An arginine stands out among the acidic and aliphatic side chains at this site, on a transcriptional regulator from Ornithobacterium rhinotracheale (possibly just one domain of it). The binder is an antibody Fv, numbered sequentially along each chain. All structures and binding effects here are computed rather than measured, and may be mistaken.

Target: MKTITKQKSKFKVGERVLISPEVTHKENWIEGVVIDVEDNPFVGFVISAETKDENIYFEKEYLFKKINE

Starting Fv: VH: QVQLLESGAVLARPGTSVKISCKASGFTSKKDIMHWVKQRPGQGLEWIGGNAPGTGETMYDPKFQGRVTITADTSTSTVFMELSSLRSEDTAVYYCARLVRYPKLYWGQGTLVTVSS VL: DIQMTQSPSSLSASVGDRVTITCKASQDIGVLLSWYQQKPEKAPKSLIYYADWLMDGVPSRFSGSGSGTDYTLTISSLQPEDFATYYCLQSYSKLLTFGGGTKVEIK

Predicted complex (target, then binder):
């Protein structure tokens, strides 16, 4: 299959992630679910993630990390 | 609280069409998706299709493509489903379901459609 | 499209038993799976979304787990009011797919 290759985020929609305290202002990294991945031409990948308290955080990719399995 | 009110039960003849409605009250959002789900007596839940907010896009399960039309009136927060060329296997309860952004479904009470044989 | 294989199709259990219901997706759907309870002649009720997040008001004896392709609904101590049919649903695709359902009978 021939495709136009683009750089991909290390995160994908439907993935569990940890959200930085820098973003949430909580003591610890908290769990969320990725609901959107945007390839922004000015800042790179922007991740949107939802938490159980129904907040949505969207920030640069480096403010999120994988959950260790 | 989100409430979905469906139109009343229908008795129809084979080969005719039926149009049923689902009105959302208490909350409306362009981000909500309105879905229709079929359940025949004693059978499981079967997704028919939905209307995506913001774009007006409608999606159908291929099994229903060509016989089902889903439309929306955003000014009244109402979604309609029309099913044509009715057959006996179309006898079922038809649920509307509102998908809020957080993949939570809120269900209507169901509309019984009976196709007389 | 995405197929959801739910098992078992039915089961019988006693009050107080631990009940486990499984769904398997034909592809990776992350945690975009939800669980519903339906009692006879009633609309379905949402129990769990994002694989393991309980809806408000759902008893803590209900729990979900799984990611990727394999998912489990667990009732830790079955109660008489838990007699119902349970369905999983994938919402990864715009074309939604229910599992076939699991009828739980309490004896």
């Amino acid at each position: 299959m021939k495709t136009i290759t683009k750089q991909k985020s290390k995160f994908k929609v439907g993935e569990r992630v940890l959200i930085s305290p820098e973003v949430t202002h909580k003591e610890n990294w908290i769990e969320g679910v990725v609901i959107d991945v945007e390839d922004n031409p000015f800042v790179g990948f922007v991740i949107s993630a939802e938490t159980k308290d129904e907040n949505i955080y969207f920030e640069k990719e480096y403010l999120f990390k994988k959950i260790n399995e | 609280q989100v409430q979905l009110l469906e139109s009343g039960a229908v008795l129809a003849r084979p080969g005719t069409s039926v149009k049923i409605s689902c009105k959302a009250s208490g909350f409306t959002s362009k981000k909500d998706i309105m879905h229709w789900v079929k359940q025949r007596p004693g059978q499981g839940l079967e997704w028919i299709g939905g209307n995506a907010p913001g774009t007006g896009e409608t999606m159908y399960d291929p099994k229903f493509q060509g016989r089902v039309t889903i439309t929306a009136d955003t000014s009244t927060s109402t979604v309609f489903m029309e099913l044509s060329s009715l057959r006996s296997e179309d006898t079922a309860v038809y649920y509307c379901a509102r998908l809020v952004r957080y993949p939570k479904l809120y269900w209507g009470q169901g509309t019984l459609v009976t196709v007389s044989s | 499209d995405i197929q959801m294989t739910q098992s078992p199709s039915s089961l019988s259990a006693s009050v107080g038993d631990r009940v486990t219901i499984t769904c398997k997706a034909s592809q990776d759907i992350g945690v975009l799976l939800s669980w519903y309870q339906q009692k006879p002649e009633k609309a379905p009720k949402s129990l769990i979304y994002y694989a393991d997040w309980l809806m408000d008001g759902v008893p803590s004896r209900f729990s979900g787990s799984g990611s990727g392709t394999d998912y489990t609904l667990t009732i830790s101590s079955l109660q008489p009011e838990d007699f119902a049919t349970y369905y999983c649903l994938q919402s990864y695709s715009k074309l939604l797919t229910f599992g076939g359902g699991t009828k739980v009978e309490i004896k």

That arginine, target Arg16, forms a salt bridge with light Asp52 and a backbone hydrogen bond with light Tyr50. Light Asp28 pairs with target Lys12, while heavy CDR-H3 faces target Glu50 and Glu54.

## Step 1: light L32V/Y50L/Y92F

Light Leu32 rests against target Gly14, and light Tyr92 grazes target Val13. Light Tyr50 covers target Val33 and hydrogen-bonds to Arg16 and Glu50. Predicted binding is sharply reduced. The model cannot place the variant reliably; losing the ring and hydroxyl of Tyr50 may matter, but the swaps are not separated.

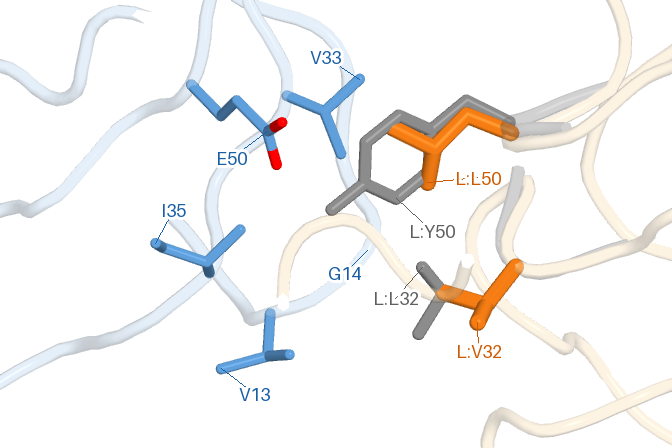
Light Y50L and L32V, laid onto the earlier pose near target Gly14, Val33 and Glu50, with old side chains gray, new ones orange and target residues blue. Here and below, any dashes link polar atoms that lie close in one sampled model; the text counts only contacts that most of the models share.

## Step 2: light Y49W

Light Tyr49, a framework residue, just reaches target Lys52. The swap is predicted to be beneficial and is kept. Tryptophan only brushes target Glu50, but heavy Pro103 now meets target Glu54 and light Tyr92 settles against Val13. The larger ring may help by adjusting its neighbors.

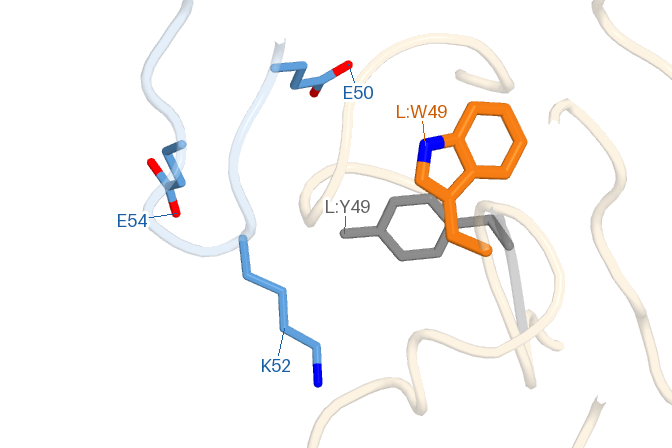
Light Y49W beside target Glu50, Lys52 and Glu54.

## Step 3: light Y50A

Light Tyr50, in CDR-L2, lies against target Val33 and Glu50. With alanine, the design is less likely to bind, by the model, and is dropped. The backbone bond to target Arg16 survives, but the packing and the hydrogen bond to Glu50 disappear, suggesting that the side chain itself contributes.

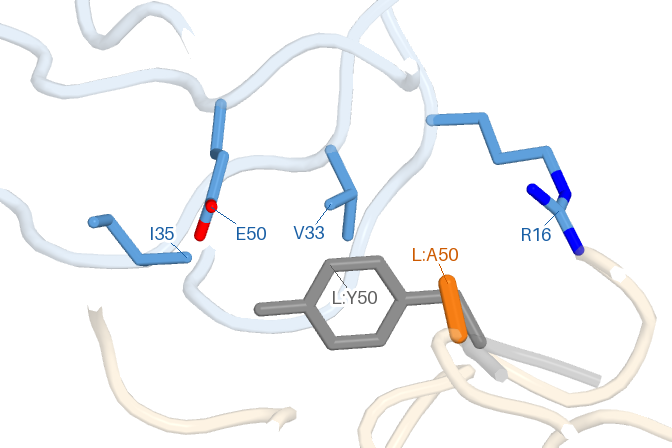
Light Y50A with target Arg16, Val33 and Glu50.

## Step 4: heavy V100L/P103H

In CDR-H3, heavy Val100 has no lasting target contact, and heavy Pro103 leans on target Glu54. The pair is predicted to stabilize the complex and carries forward. Leucine stays clear of the target, and histidine skims Glu50 and Glu54. Heavy Tyr102 gains target Ile35 and light Trp49 gains Glu54, so the benefit may be indirect.

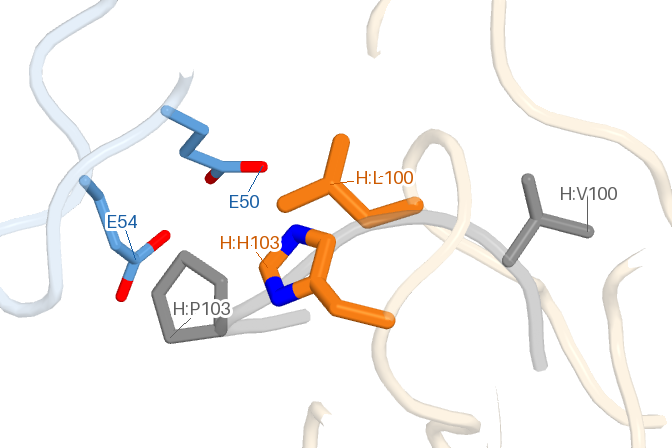
Heavy P103H and V100L near target Glu50 and Glu54, with the old binder laid onto the new pose.

## Step 5: heavy R101S and light W49D/S91G

Heavy Arg101 contacts target Ile35, light Trp49 spans target Glu50, Lys52 and Glu54, and light Ser91 has no steady partner. The combination is predicted to be strongly deleterious. Ser101 merely grazes Glu50, while Asp49 and Gly91 make no lasting contact. Removing two large side chains probably costs packing that nothing here replaces.

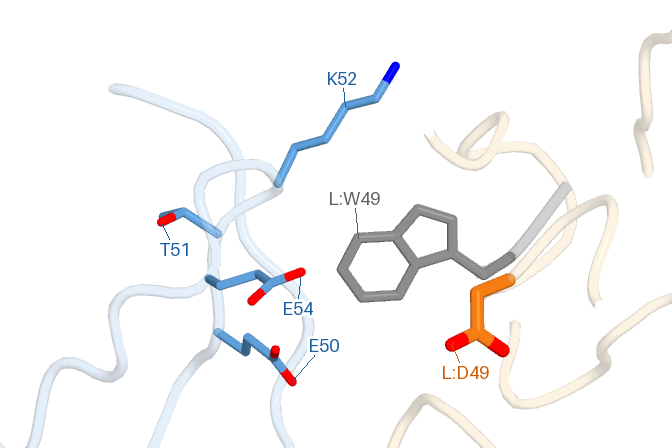
Light W49D near target Glu50, Lys52 and Glu54.

## Step 6: heavy H103Y and light D28S/Y92F

Heavy His103 skims target Glu50 and Glu54, light Asp28 pairs with target Lys12, and light Tyr92 brushes Val13. Predicted binding is reduced. Phe92 keeps its faint contact, but Tyr103 and Ser28 lose theirs. The missing salt bridge is a plausible cause, though not an isolated one.

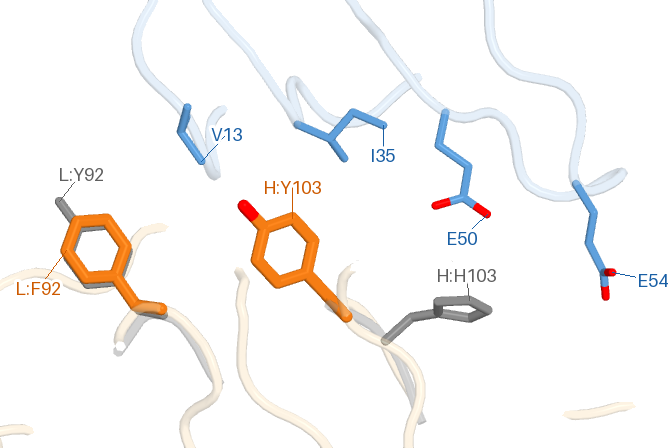
Heavy H103Y and light Y92F with target Val13, Glu50 and Glu54.

## Step 7: light V31A

Light Val31, in CDR-L1, sits against target Arg16 and Val33 and shares a backbone-to-backbone hydrogen bond with Gly14. This swap is predicted to destabilize the complex severely. No dependable pose emerges. Alanine has the same backbone, so valine's branched side chain probably supplies the fit that holds this bond in place.

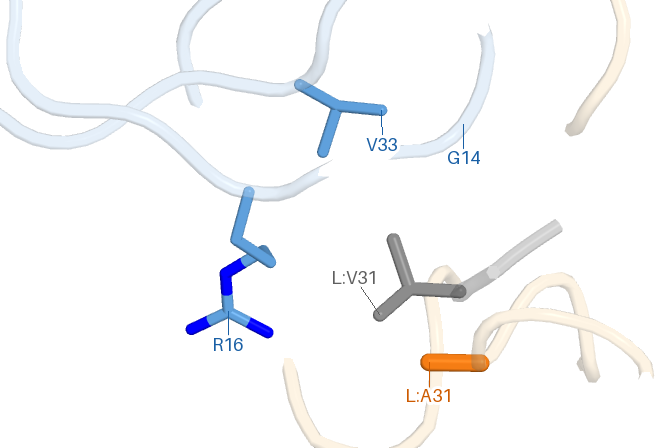
Light V31A with target Gly14, Arg16 and Val33.

## Step 8: light W49Y

Light Trp49 lies along target Glu50, Lys52 and Glu54. Restoring tyrosine is predicted to be deleterious. The smaller ring only just reaches Lys52, and light Trp53 loses target Gly32. As in step 2, tryptophan appears to fill this edge better than tyrosine.

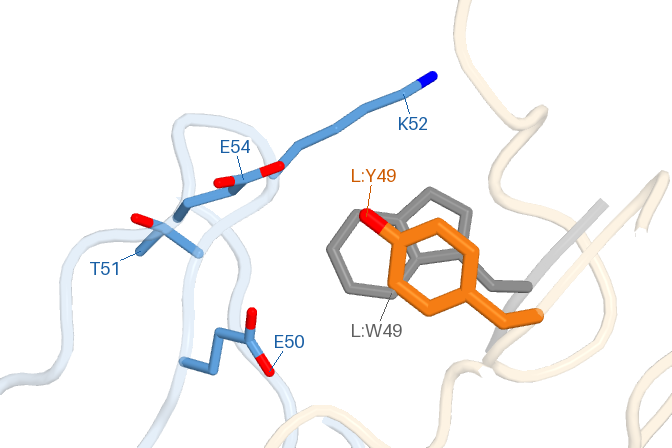
Light W49Y near target Glu50, Lys52 and Glu54.

## Step 9: light M55K

Light Met55, in CDR-L2, makes no steady contact with the target. Predicted binding is reduced, so the swap is set aside. Lysine finds no partner either. Salt bridges appear elsewhere, but light Trp49 and Tyr50 lose packing against target Glu50, which may outweigh them.

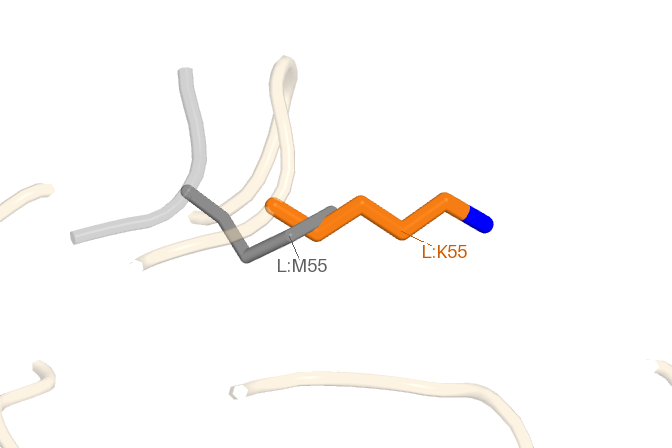
Light M55K, with no target residue close enough to be drawn.

## Step 10: heavy Y102R and light M55K/S91G

Heavy Tyr102 rests on target Val13 and Ile35, while light Met55 and Ser91 have no stable contacts. This variant is more likely to bind, by the model, and becomes the best design so far. Arg102 stays against Ile35 and hydrogen-bonds to its backbone, and heavy Arg101 gains a bond to the backbone of target Glu54. Lys55 and Gly91 remain unpartnered. Arginine's long, hydrogen-donating side chain is a likely contributor, but is not tested alone.

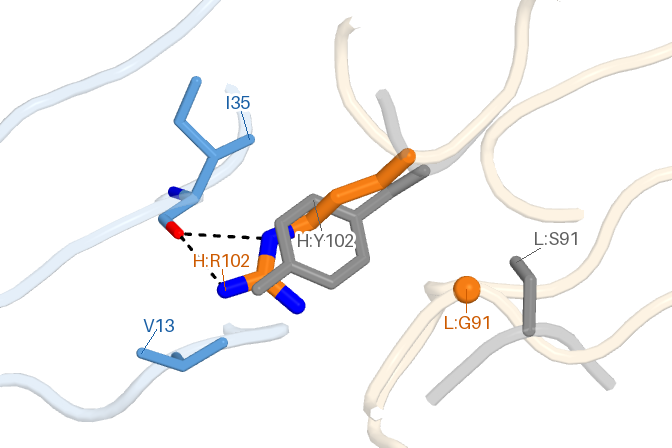
Heavy Y102R and light S91G with target Val13 and Ile35.

## Step 11: light I29R

Light Ile29 makes only glancing contact with target Gly14. With arginine, predicted binding is greatly reduced. That faint contact persists, yet heavy Arg101 and Arg102 lose packing across the interface. Local contacts do not explain this; the isoleucine may support the shape of CDR-L1.

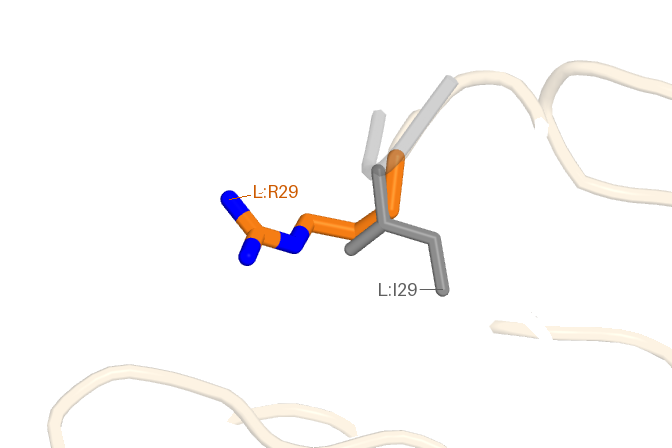
Light I29R, with no target residue near enough to show.

## Step 12: heavy R101S

Heavy Arg101 now forms a salt bridge with target Glu50, lies against Ile56 and bonds to the Glu54 backbone. The swap is predicted to destabilize the complex. Serine only brushes the target, and heavy His103 loses its hydrogen bond to Glu50. In this setting, the short side chain seems to leave the acidic patch poorly engaged.

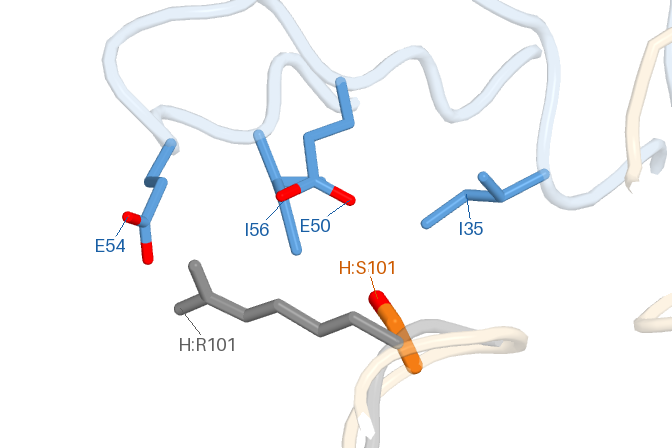
Heavy R101S with target Glu50, Glu54 and Ile56.

## Step 13: light G30V/Y50R/D52A

Light Gly30 grazes target Gly14, light Tyr50 engages target Arg16, Val33 and Glu50, and light Asp52 pairs with Arg16. The design is far less likely to bind, by the model. Its pose cannot be established. Removing an acid and adding a positive charge beside Arg16 could repel the target, and valine might crowd the loop.

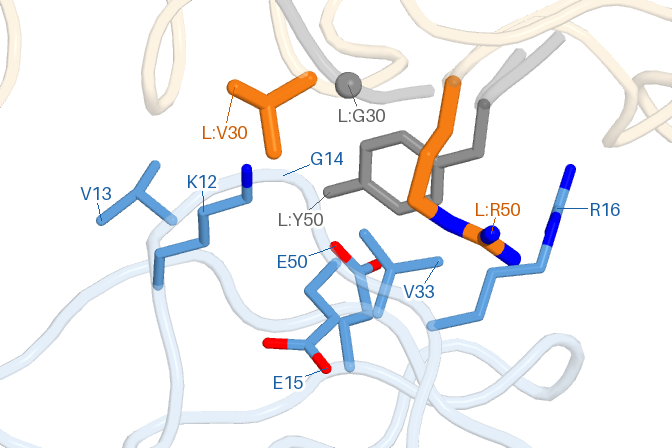
Light Y50R and G30V, laid onto the earlier pose near target Gly14, Arg16 and Glu50.

## Step 14: light V31I

Light Val31 still bonds to target Gly14 and nestles against Arg16 and Val33. One extra carbon is predicted to be highly deleterious. Isoleucine keeps those contacts, but light Tyr50 loses its bond to Arg16, and heavy His103 its bond to target Glu50. Together with step 7, this suggests a space closely sized for valine.

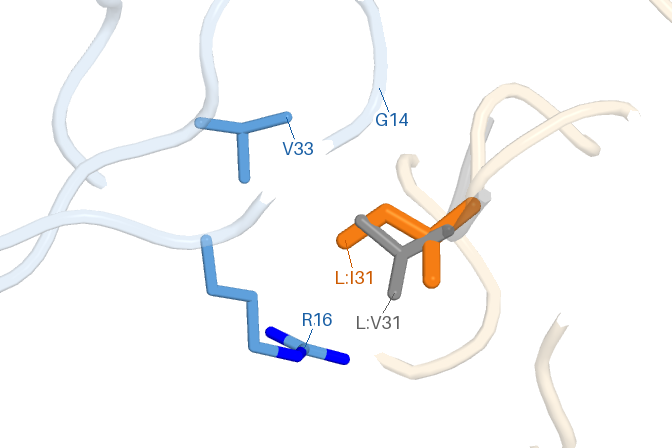
Light V31I against target Gly14, Arg16 and Val33.

## Step 15: heavy K104S and light D28L/I29V

Heavy Lys104 pairs with target Glu54, light Asp28 pairs with Lys12, and light Ile29 skims Gly14. The swaps are predicted to destabilize the complex. None of the replacements holds a target contact, and packing gained elsewhere apparently does not make up for the lost salt bridges.

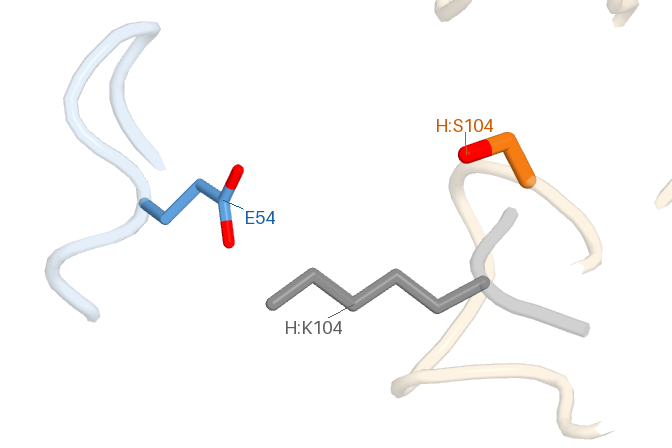
Heavy K104S beside target Glu54.

## Step 16: heavy R101N and light W53V

Heavy Arg101 engages target Glu50, Glu54 and Ile56, while light Trp53 covers target Gly32, Val33 and Glu50 through Lys52. Predicted binding is steeply reduced. The model finds no reliable arrangement. Valine probably cannot replace the broad indole ring, though the arginine's loss may share the blame.

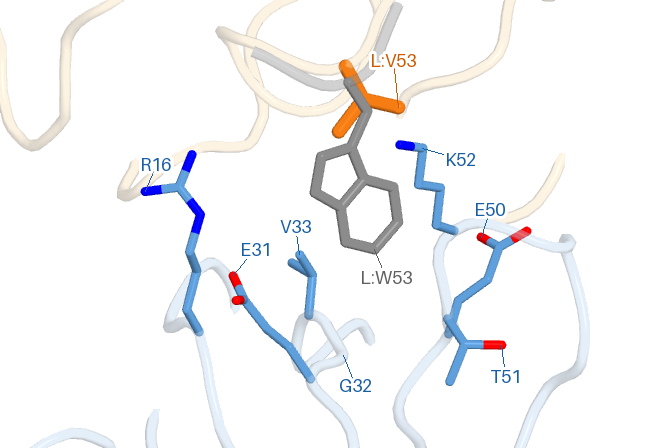
Light W53V with target Val33, Glu50, Thr51 and Lys52.

## Step 17: heavy R101S/K104I and light W49D

Heavy Arg101 and Lys104 form salt bridges with target Glu50 and Glu54, respectively, and light Trp49 now only brushes Lys52 and Glu54. The combination is predicted to be beneficial and is kept. Ser101 meets target Ile35 and hydrogen-bonds to Glu50, while Ile104 and Asp49 have no steady contact. Heavy Leu100 now lies against both glutamates, and light Lys55 takes over the Glu54 salt bridge. Shorter side chains may make room for this rearrangement, which would explain the contrast with steps 5 and 12.

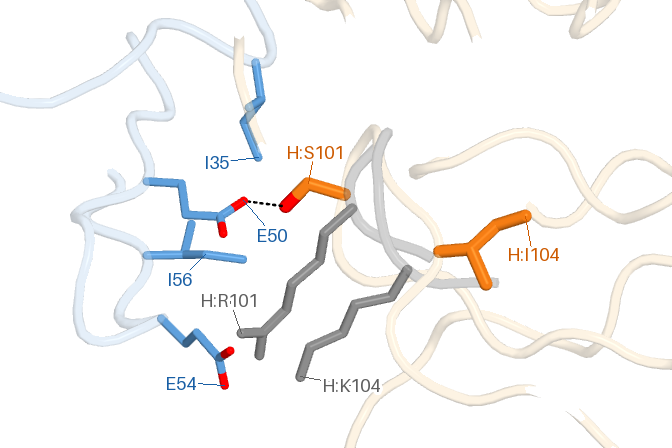
Heavy R101S and K104I with target Ile35, Glu50 and Glu54.

## What the predictions favor

The best design overall comes from step 17 and carries heavy V100L/R101S/Y102R/P103H/K104I and light Y49D/M55K/S91G. Its interface is confidently modelled, and its predicted binding is greatly improved over the start.

Final Fv: VH: QVQLLESGAVLARPGTSVKISCKASGFTSKKDIMHWVKQRPGQGLEWIGGNAPGTGETMYDPKFQGRVTITADTSTSTVFMELSSLRSEDTAVYYCARLLSRHILYWGQGTLVTVSS VL: DIQMTQSPSSLSASVGDRVTITCKASQDIGVLLSWYQQKPEKAPKSLIDYADWLKDGVPSRFSGSGSGTDYTLTISSLQPEDFATYYCLQGYSKLLTFGGGTKVEIK

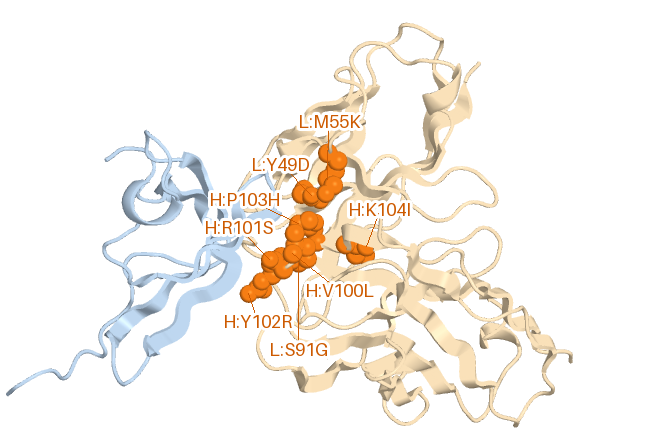
The final complex, with the target pale blue, the binder pale orange and side chains changed from the start as orange spheres.

The predictions favor a conserved light-chain core: valine at 31 against target Arg16 and Val33, and tyrosine at 50 to pack and hydrogen-bond to target Glu50. Light Trp53 supplies a broad aromatic face, and light Asp28 and Asp52 answer target Lys12 and Arg16, although these three are only changed in combinations.

The acidic patch allows more variety. The favored arrangement offers target Glu50 hydrogen-bonding partners at heavy 101 and 103, and Glu54 a lysine at light 55, with heavy Leu100 against both and heavy Arg102 reaching the Ile35 backbone. Judge such swaps together, since R101S and M55K each reduce predicted binding when tried alone. Avoid resizing light Val31, stripping the ring from light Tyr50, putting arginine at light 29, or removing a salt bridge with nothing to replace it.